The binder covers a patch where helices meet the edge of a strand on a bacterial protein, the cytotoxic translational repressor of a toxin-antitoxin stability system. The patch offers leucines, exposed backbone and several polar or charged side chains.

Target sequence: MSQGNPPYAVVLTRAAARGLSKLPKKDLERILAKAQGLEDNPRPRGVEKLTDRGERYRIRSGDYRIVYLIDDEERLVEIETIGNRRDVYRE

Starting nanobody: QVQLVESGGGMVQPGGSLRLSCAASGFDFGDGVISWVRRAPGKGPEWVSTIYISIDYTYYADSVKGRFTISRDNAKNTLYLQMNSLKPEDTALYYCARSRSIMPESINPEYWGQGTQVTVSS

Numbering is sequential along each chain, with no antibody scheme. All structures and outcomes here are computed predictions, and nothing is measured in a laboratory. Each candidate changes the template, meaning the best nanobody so far, and is compared with it.

## Candidate 1: position 101

Serine 101 to asparagine changes a CDR3 residue that rests against target Ala9 and hydrogen bonds to Glu39 and the Val10 backbone. The change is predicted to be harmful. No reliable bound structure emerges, so it is only an inference that asparagine is too large here.

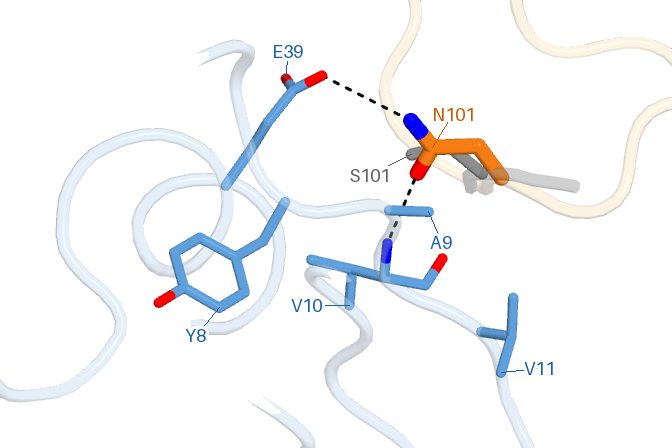
Serine 101 (gray) to asparagine (orange), with target Ala9, Val10 and Glu39 in blue. Throughout, dashed lines are the polar contacts of just the one model drawn; a bond that most other predictions lack is treated as absent in the text.

## Candidate 2: position 31

Aspartate 31 to arginine reverses a CDR1 charge that forms a salt bridge with target Arg14. The predicted effect is negative. The binder cannot be placed with confidence, though repulsion between the arginines is a plausible cause.

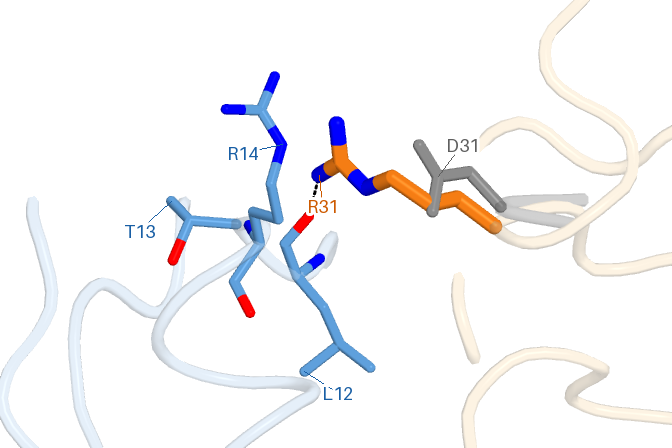
Aspartate 31 to arginine, with target Leu12, Thr13 and Arg14.

## Candidate 3: position 103

Methionine 103 to leucine alters a CDR3 side chain lying against target Gln36. This is predicted to be harmful. The resulting complex is too uncertain to read, but a branched hydrocarbon may suit this polar spot poorly.

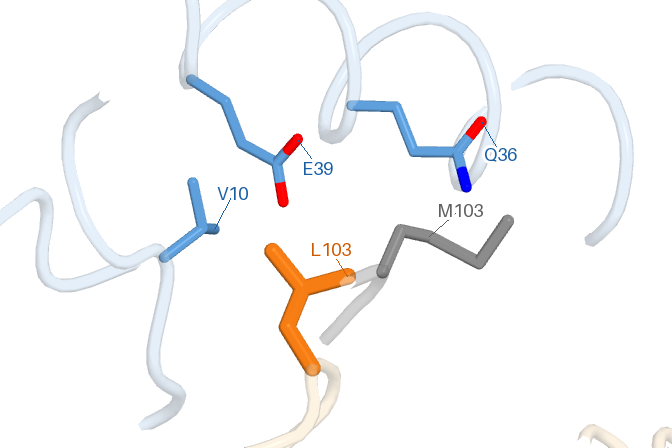
Methionine 103 to leucine, with target Val10, Gln36 and Glu39.

## Candidate 4: position 103

Methionine 103 to serine shortens the same neighbor of target Gln36. The predicted effect is positive, and this becomes the template. Serine hydrogen bonds to target Glu39, while binder Pro104 settles against Gln36. A small hydroxyl side chain probably suits the nearby carboxylate better than a long nonpolar one.

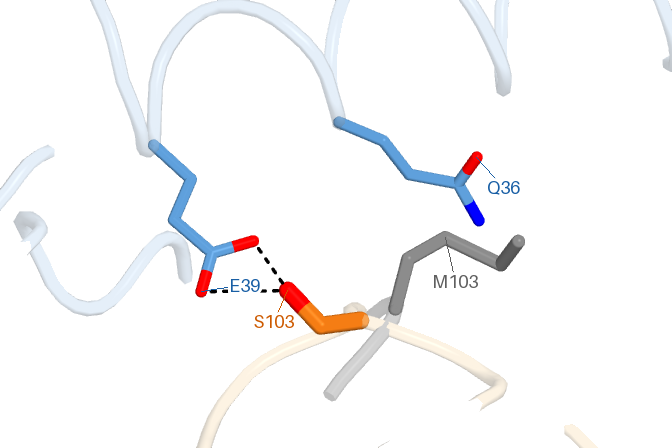
Methionine 103 to serine, with target Gln36 and Glu39.

## Candidate 5: position 52

Tyrosine 52 to isoleucine replaces a CDR2 residue that leans on target Leu32 and hydrogen bonds to Gln36. The change is predicted to be very helpful and is carried forward. Isoleucine keeps only the Leu32 contact. Elsewhere, binder Ser101 recovers a bond to target Glu39, and binder Ile55 leaves target Ser21. Removing the ring may let the loops seat better, though the contacts hardly explain so large a gain.

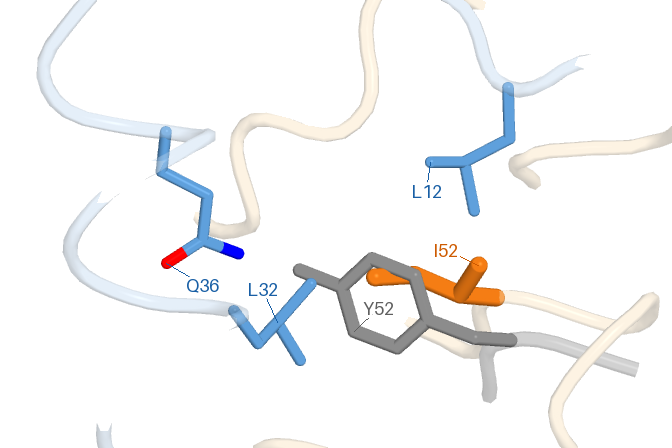
Tyrosine 52 to isoleucine, with target Leu12, Leu32 and Gln36.

## Candidate 6: position 52

Isoleucine 52 to methionine lengthens the side chain touching target Leu32. The predicted effect is negative. The contact survives, so the cause is unclear; isoleucine's stiffer, more compact shape may fit better.

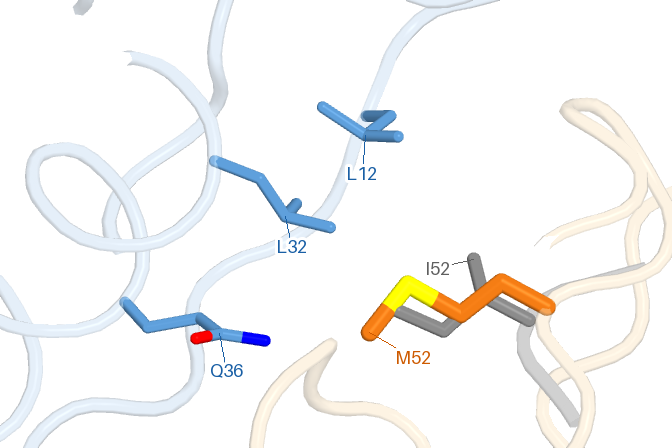
Isoleucine 52 to methionine, with target Leu12, Leu32 and Gln36.

## Candidate 7: positions 28 and 99

Aspartate 28 to glutamate in CDR1 comes with serine 99 to asparagine in CDR3. The aspartate forms a salt bridge with target Arg14, while the serine has no stable target partner. The pair is predicted to be helpful, and both enter the template. Glu28 only grazes Arg14 and Asn99 makes no lasting contact, but binder Arg100 gains a hydrogen bond to the backbone of target Glu74. That bond may explain the gain, which cannot be assigned to either change alone.

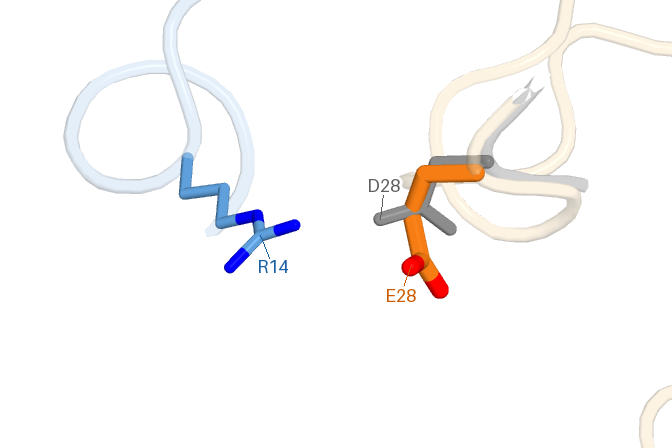
Aspartate 28 to glutamate, with target Arg14.

## Candidate 8: position 28

Glutamate 28 to tyrosine replaces an acid that just reaches target Arg14. The predicted effect is neutral, so the template stands. The ring lies against Arg14, suggesting that negative charge is dispensable here.

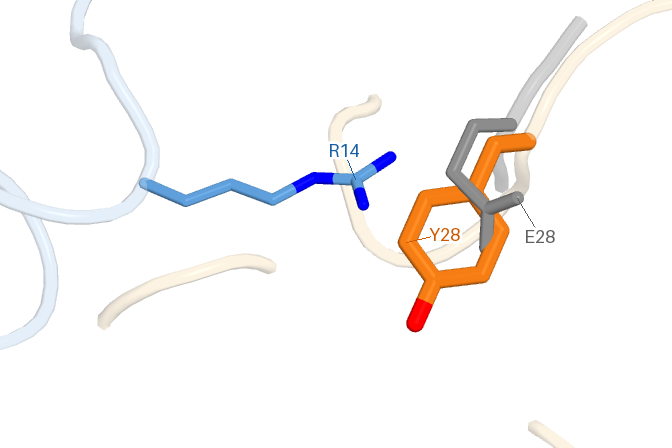
Glutamate 28 to tyrosine, with target Arg14.

## Candidate 9: position 100

Arginine 100 to histidine changes the CDR3 residue that touches target Ala9 and bonds to the Glu74 backbone. It is predicted to be harmless but is not kept. Histidine merely brushes target Ala9 and Val11, which casts doubt on the importance of the Glu74 bond.

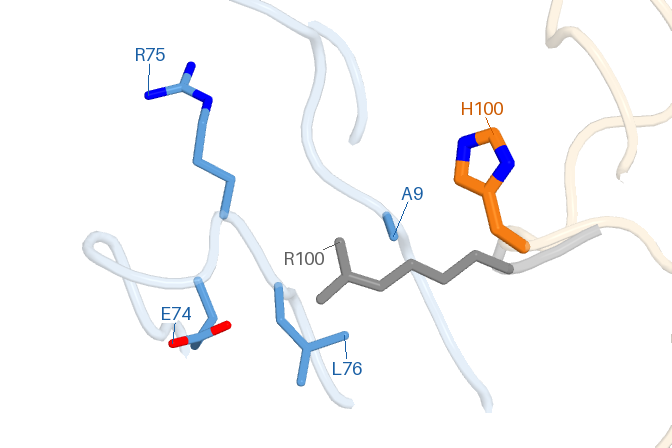
Arginine 100 to histidine, with target Ala9, Glu74, Arg75 and Leu76.

## Candidate 10: position 59

Tyrosine 59 to threonine shrinks a CDR2 residue that hydrogen bonds to target Gln36. The predicted effect is negative. Threonine makes no consistent contact, probably for lack of reach, and binder Tyr57 loses its hydrogen bond to target Glu29.

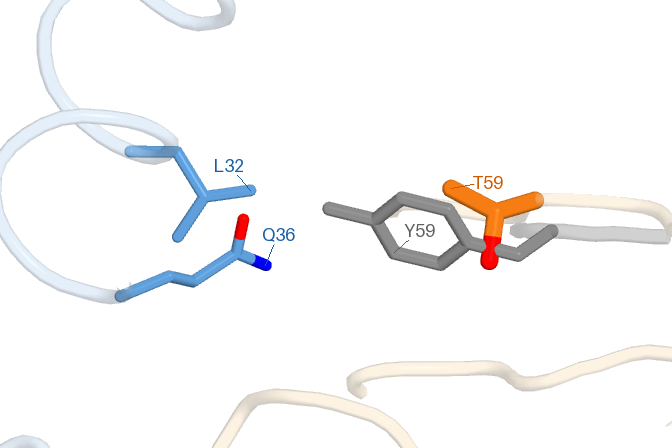
Tyrosine 59 to threonine, with target Leu32 and Gln36.

## Candidate 11: position 31

Aspartate 31 to glutamine removes the charge paired with target Arg14. This is predicted to be harmless, and the template keeps aspartate. Glutamine lies along Arg14 and hydrogen bonds to the backbone of target Leu12, which may offset the lost salt bridge.

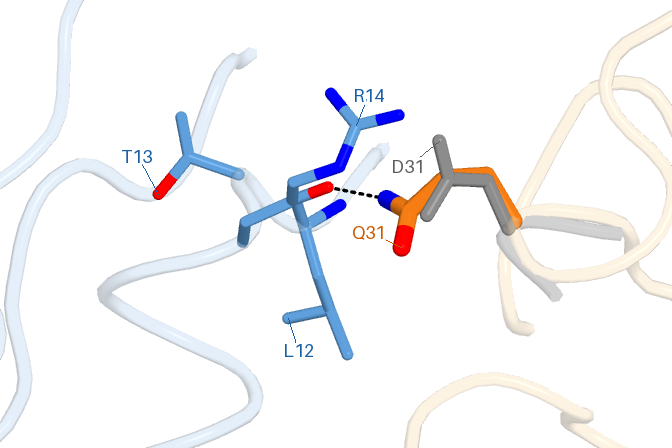
Aspartate 31 to glutamine, with target Leu12, Thr13 and Arg14.

## Candidate 12: position 55

Isoleucine 55 to threonine introduces a hydroxyl where CDR2 meets target Ala17, Leu20 and Leu32. The change is predicted to be harmful. Threonine touches target Leu20 and Leu28, and binder Ser54 takes over Ala17. Binder Arg100 shifts from target Ala9 and Glu74 to Val11, and binder Ser101 loses its Glu39 bond. A polar group among leucines is likely unfavorable and may unsettle the wider interface.

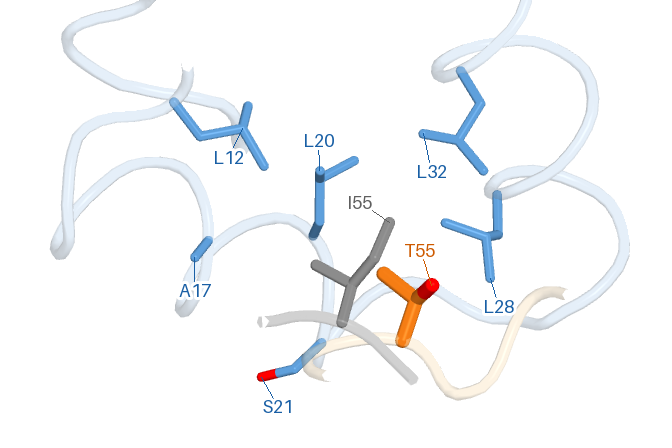
Isoleucine 55 to threonine, with target Ala17, Leu20, Leu28 and Leu32.

## Candidate 13: position 59

Tyrosine 59 to glutamine puts an amide in place of the phenol bonded to target Gln36. Here the predicted effect is negative. Glutamine scarcely meets Gln36, and binder Tyr57 again loses its bond to target Glu29. The rigid ring may both position its own hydroxyl and support Tyr57.

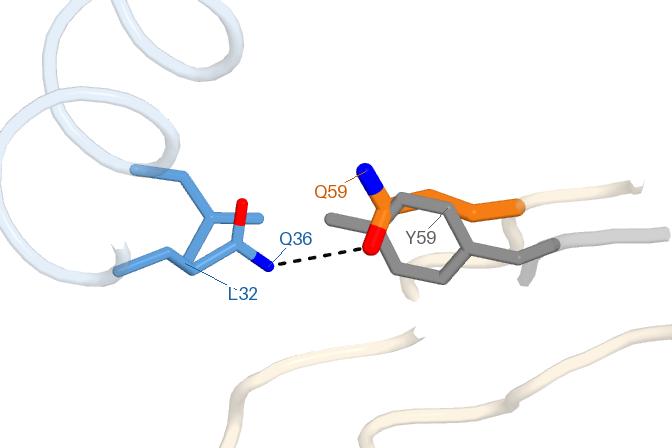
Tyrosine 59 to glutamine, with target Leu32 and Gln36.

## Candidate 14: positions 59 and 103

Tyrosine 59 to leucine and serine 103 to alanine replace residues that hydrogen bond to target Gln36 and Glu39, respectively. Together they are predicted to be very harmful. Leucine skims Gln36, alanine touches Glu39 without bonding, and binder Ile102 loses target Ala35. Losing both hydroxyls is the likely cause, although their shares cannot be separated.

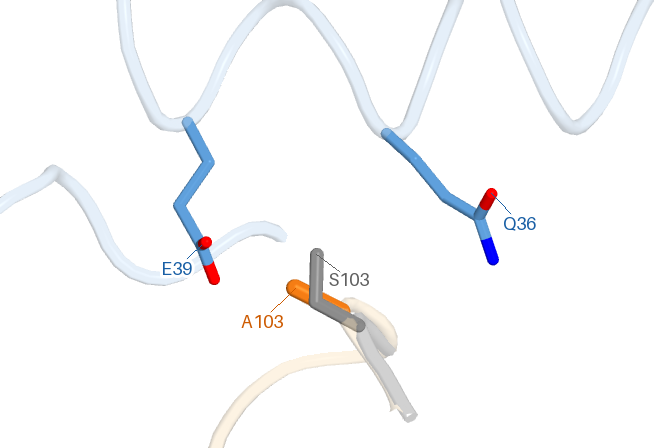
Serine 103 to alanine, with target Gln36 and Glu39.

## Candidate 15: position 55

Isoleucine 55 to valine trims the side chain resting on target Ala17, Leu20 and Leu32. The predicted effect is neutral, and isoleucine stays. Valine keeps Ala17 and Leu20, while binder Tyr57 picks up target Lys25. Since valine and threonine are similar in size, nonpolar character seems to be what matters.

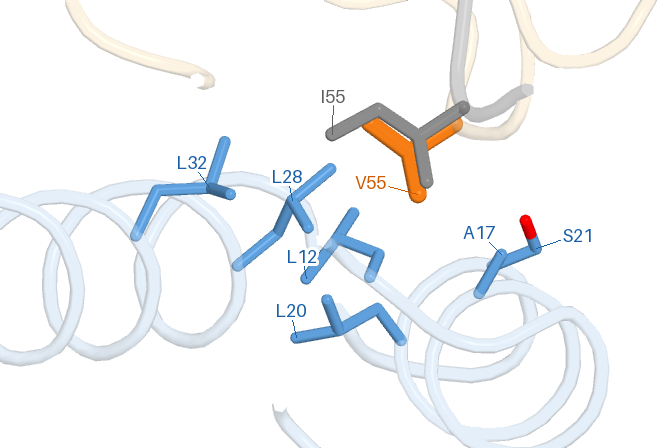
Isoleucine 55 to valine, with target Ala17, Leu20, Leu28 and Leu32.

## Candidate 16: position 28

Glutamate 28 to arginine reverses a charge in glancing contact with target Arg14. The change is predicted to be harmless, leaving the template as it is. The arginines lie together despite their like charges, perhaps because solvent screens them at the interface rim.

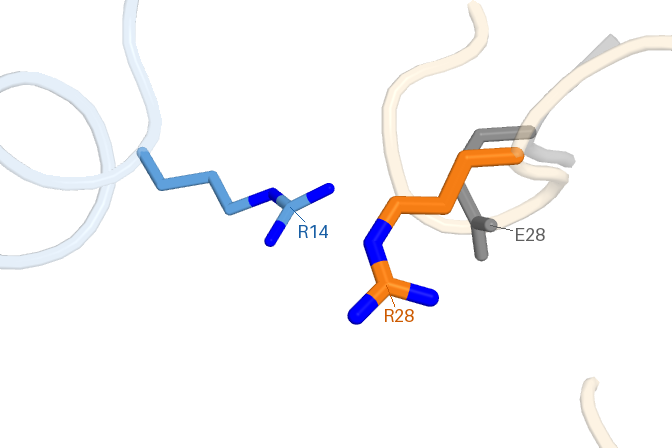
Glutamate 28 to arginine, with target Arg14.

## Candidate 17: positions 57 and 104

Tyrosine 57 to phenylalanine in CDR2 accompanies proline 104 to phenylalanine in CDR3. The tyrosine covers target Leu28, Glu29 and Leu32 and hydrogen bonds to Glu29, while the proline lightly meets Gln36. The predicted effect is negative. Phe57 keeps the packing without the bond, and Phe104 presses on Gln36. The missing hydroxyl, the loss of proline's rigidity or both could be responsible.

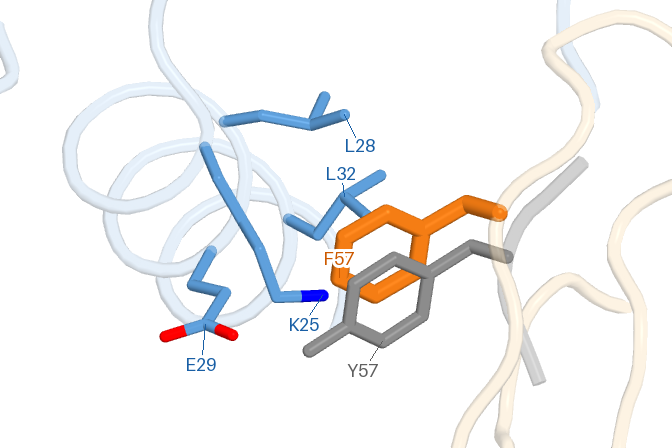
Tyrosine 57 to phenylalanine, with target Lys25, Leu28, Glu29 and Leu32.

## What the predictions favor

The best design is candidate 7, predicted to be far better than the start. It carries aspartate 28 to glutamate, tyrosine 52 to isoleucine, serine 99 to asparagine and methionine 103 to serine.

Final nanobody: QVQLVESGGGMVQPGGSLRLSCAASGFEFGDGVISWVRRAPGKGPEWVSTIIISIDYTYYADSVKGRFTISRDNAKNTLYLQMNSLKPEDTALYYCARNRSISPESINPEYWGQGTQVTVSS

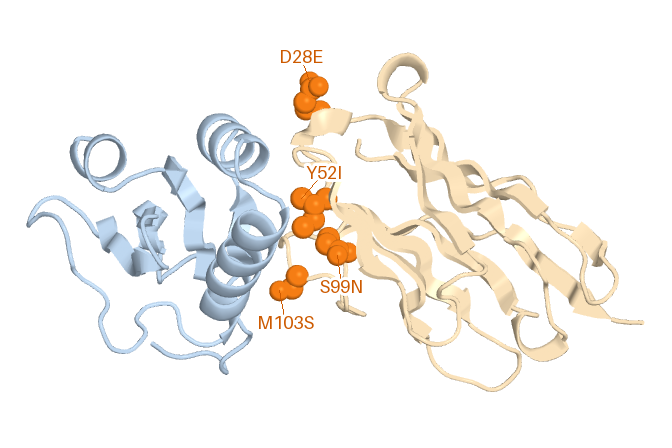
The final complex, with the target pale blue, the binder pale orange and side chains that differ from the start as orange spheres.

Against the target's helical leucines, the predictions favor compact nonpolar side chains in CDR2: isoleucine at 52, and isoleucine or valine at 55. Tyrosine at 59, bonded to target Gln36, outperforms its replacements. Tyrosine at 57 also looks worth keeping for target Glu29, though it is only tested in a pair.

In CDR3, they favor serines at 101 and 103, both bonded to target Glu39. Between them, Ile102, which is never varied, pairs backbone to backbone with target Val10. Facing target Arg14, binder position 31 accepts aspartate or glutamine, while positions 28 and 100 appear permissive.

The predictions argue against arginine at 31, tyrosine or methionine at 52, a polar residue at 55, a shorter one at 59, asparagine at 101 and bulky nonpolar side chains at 103.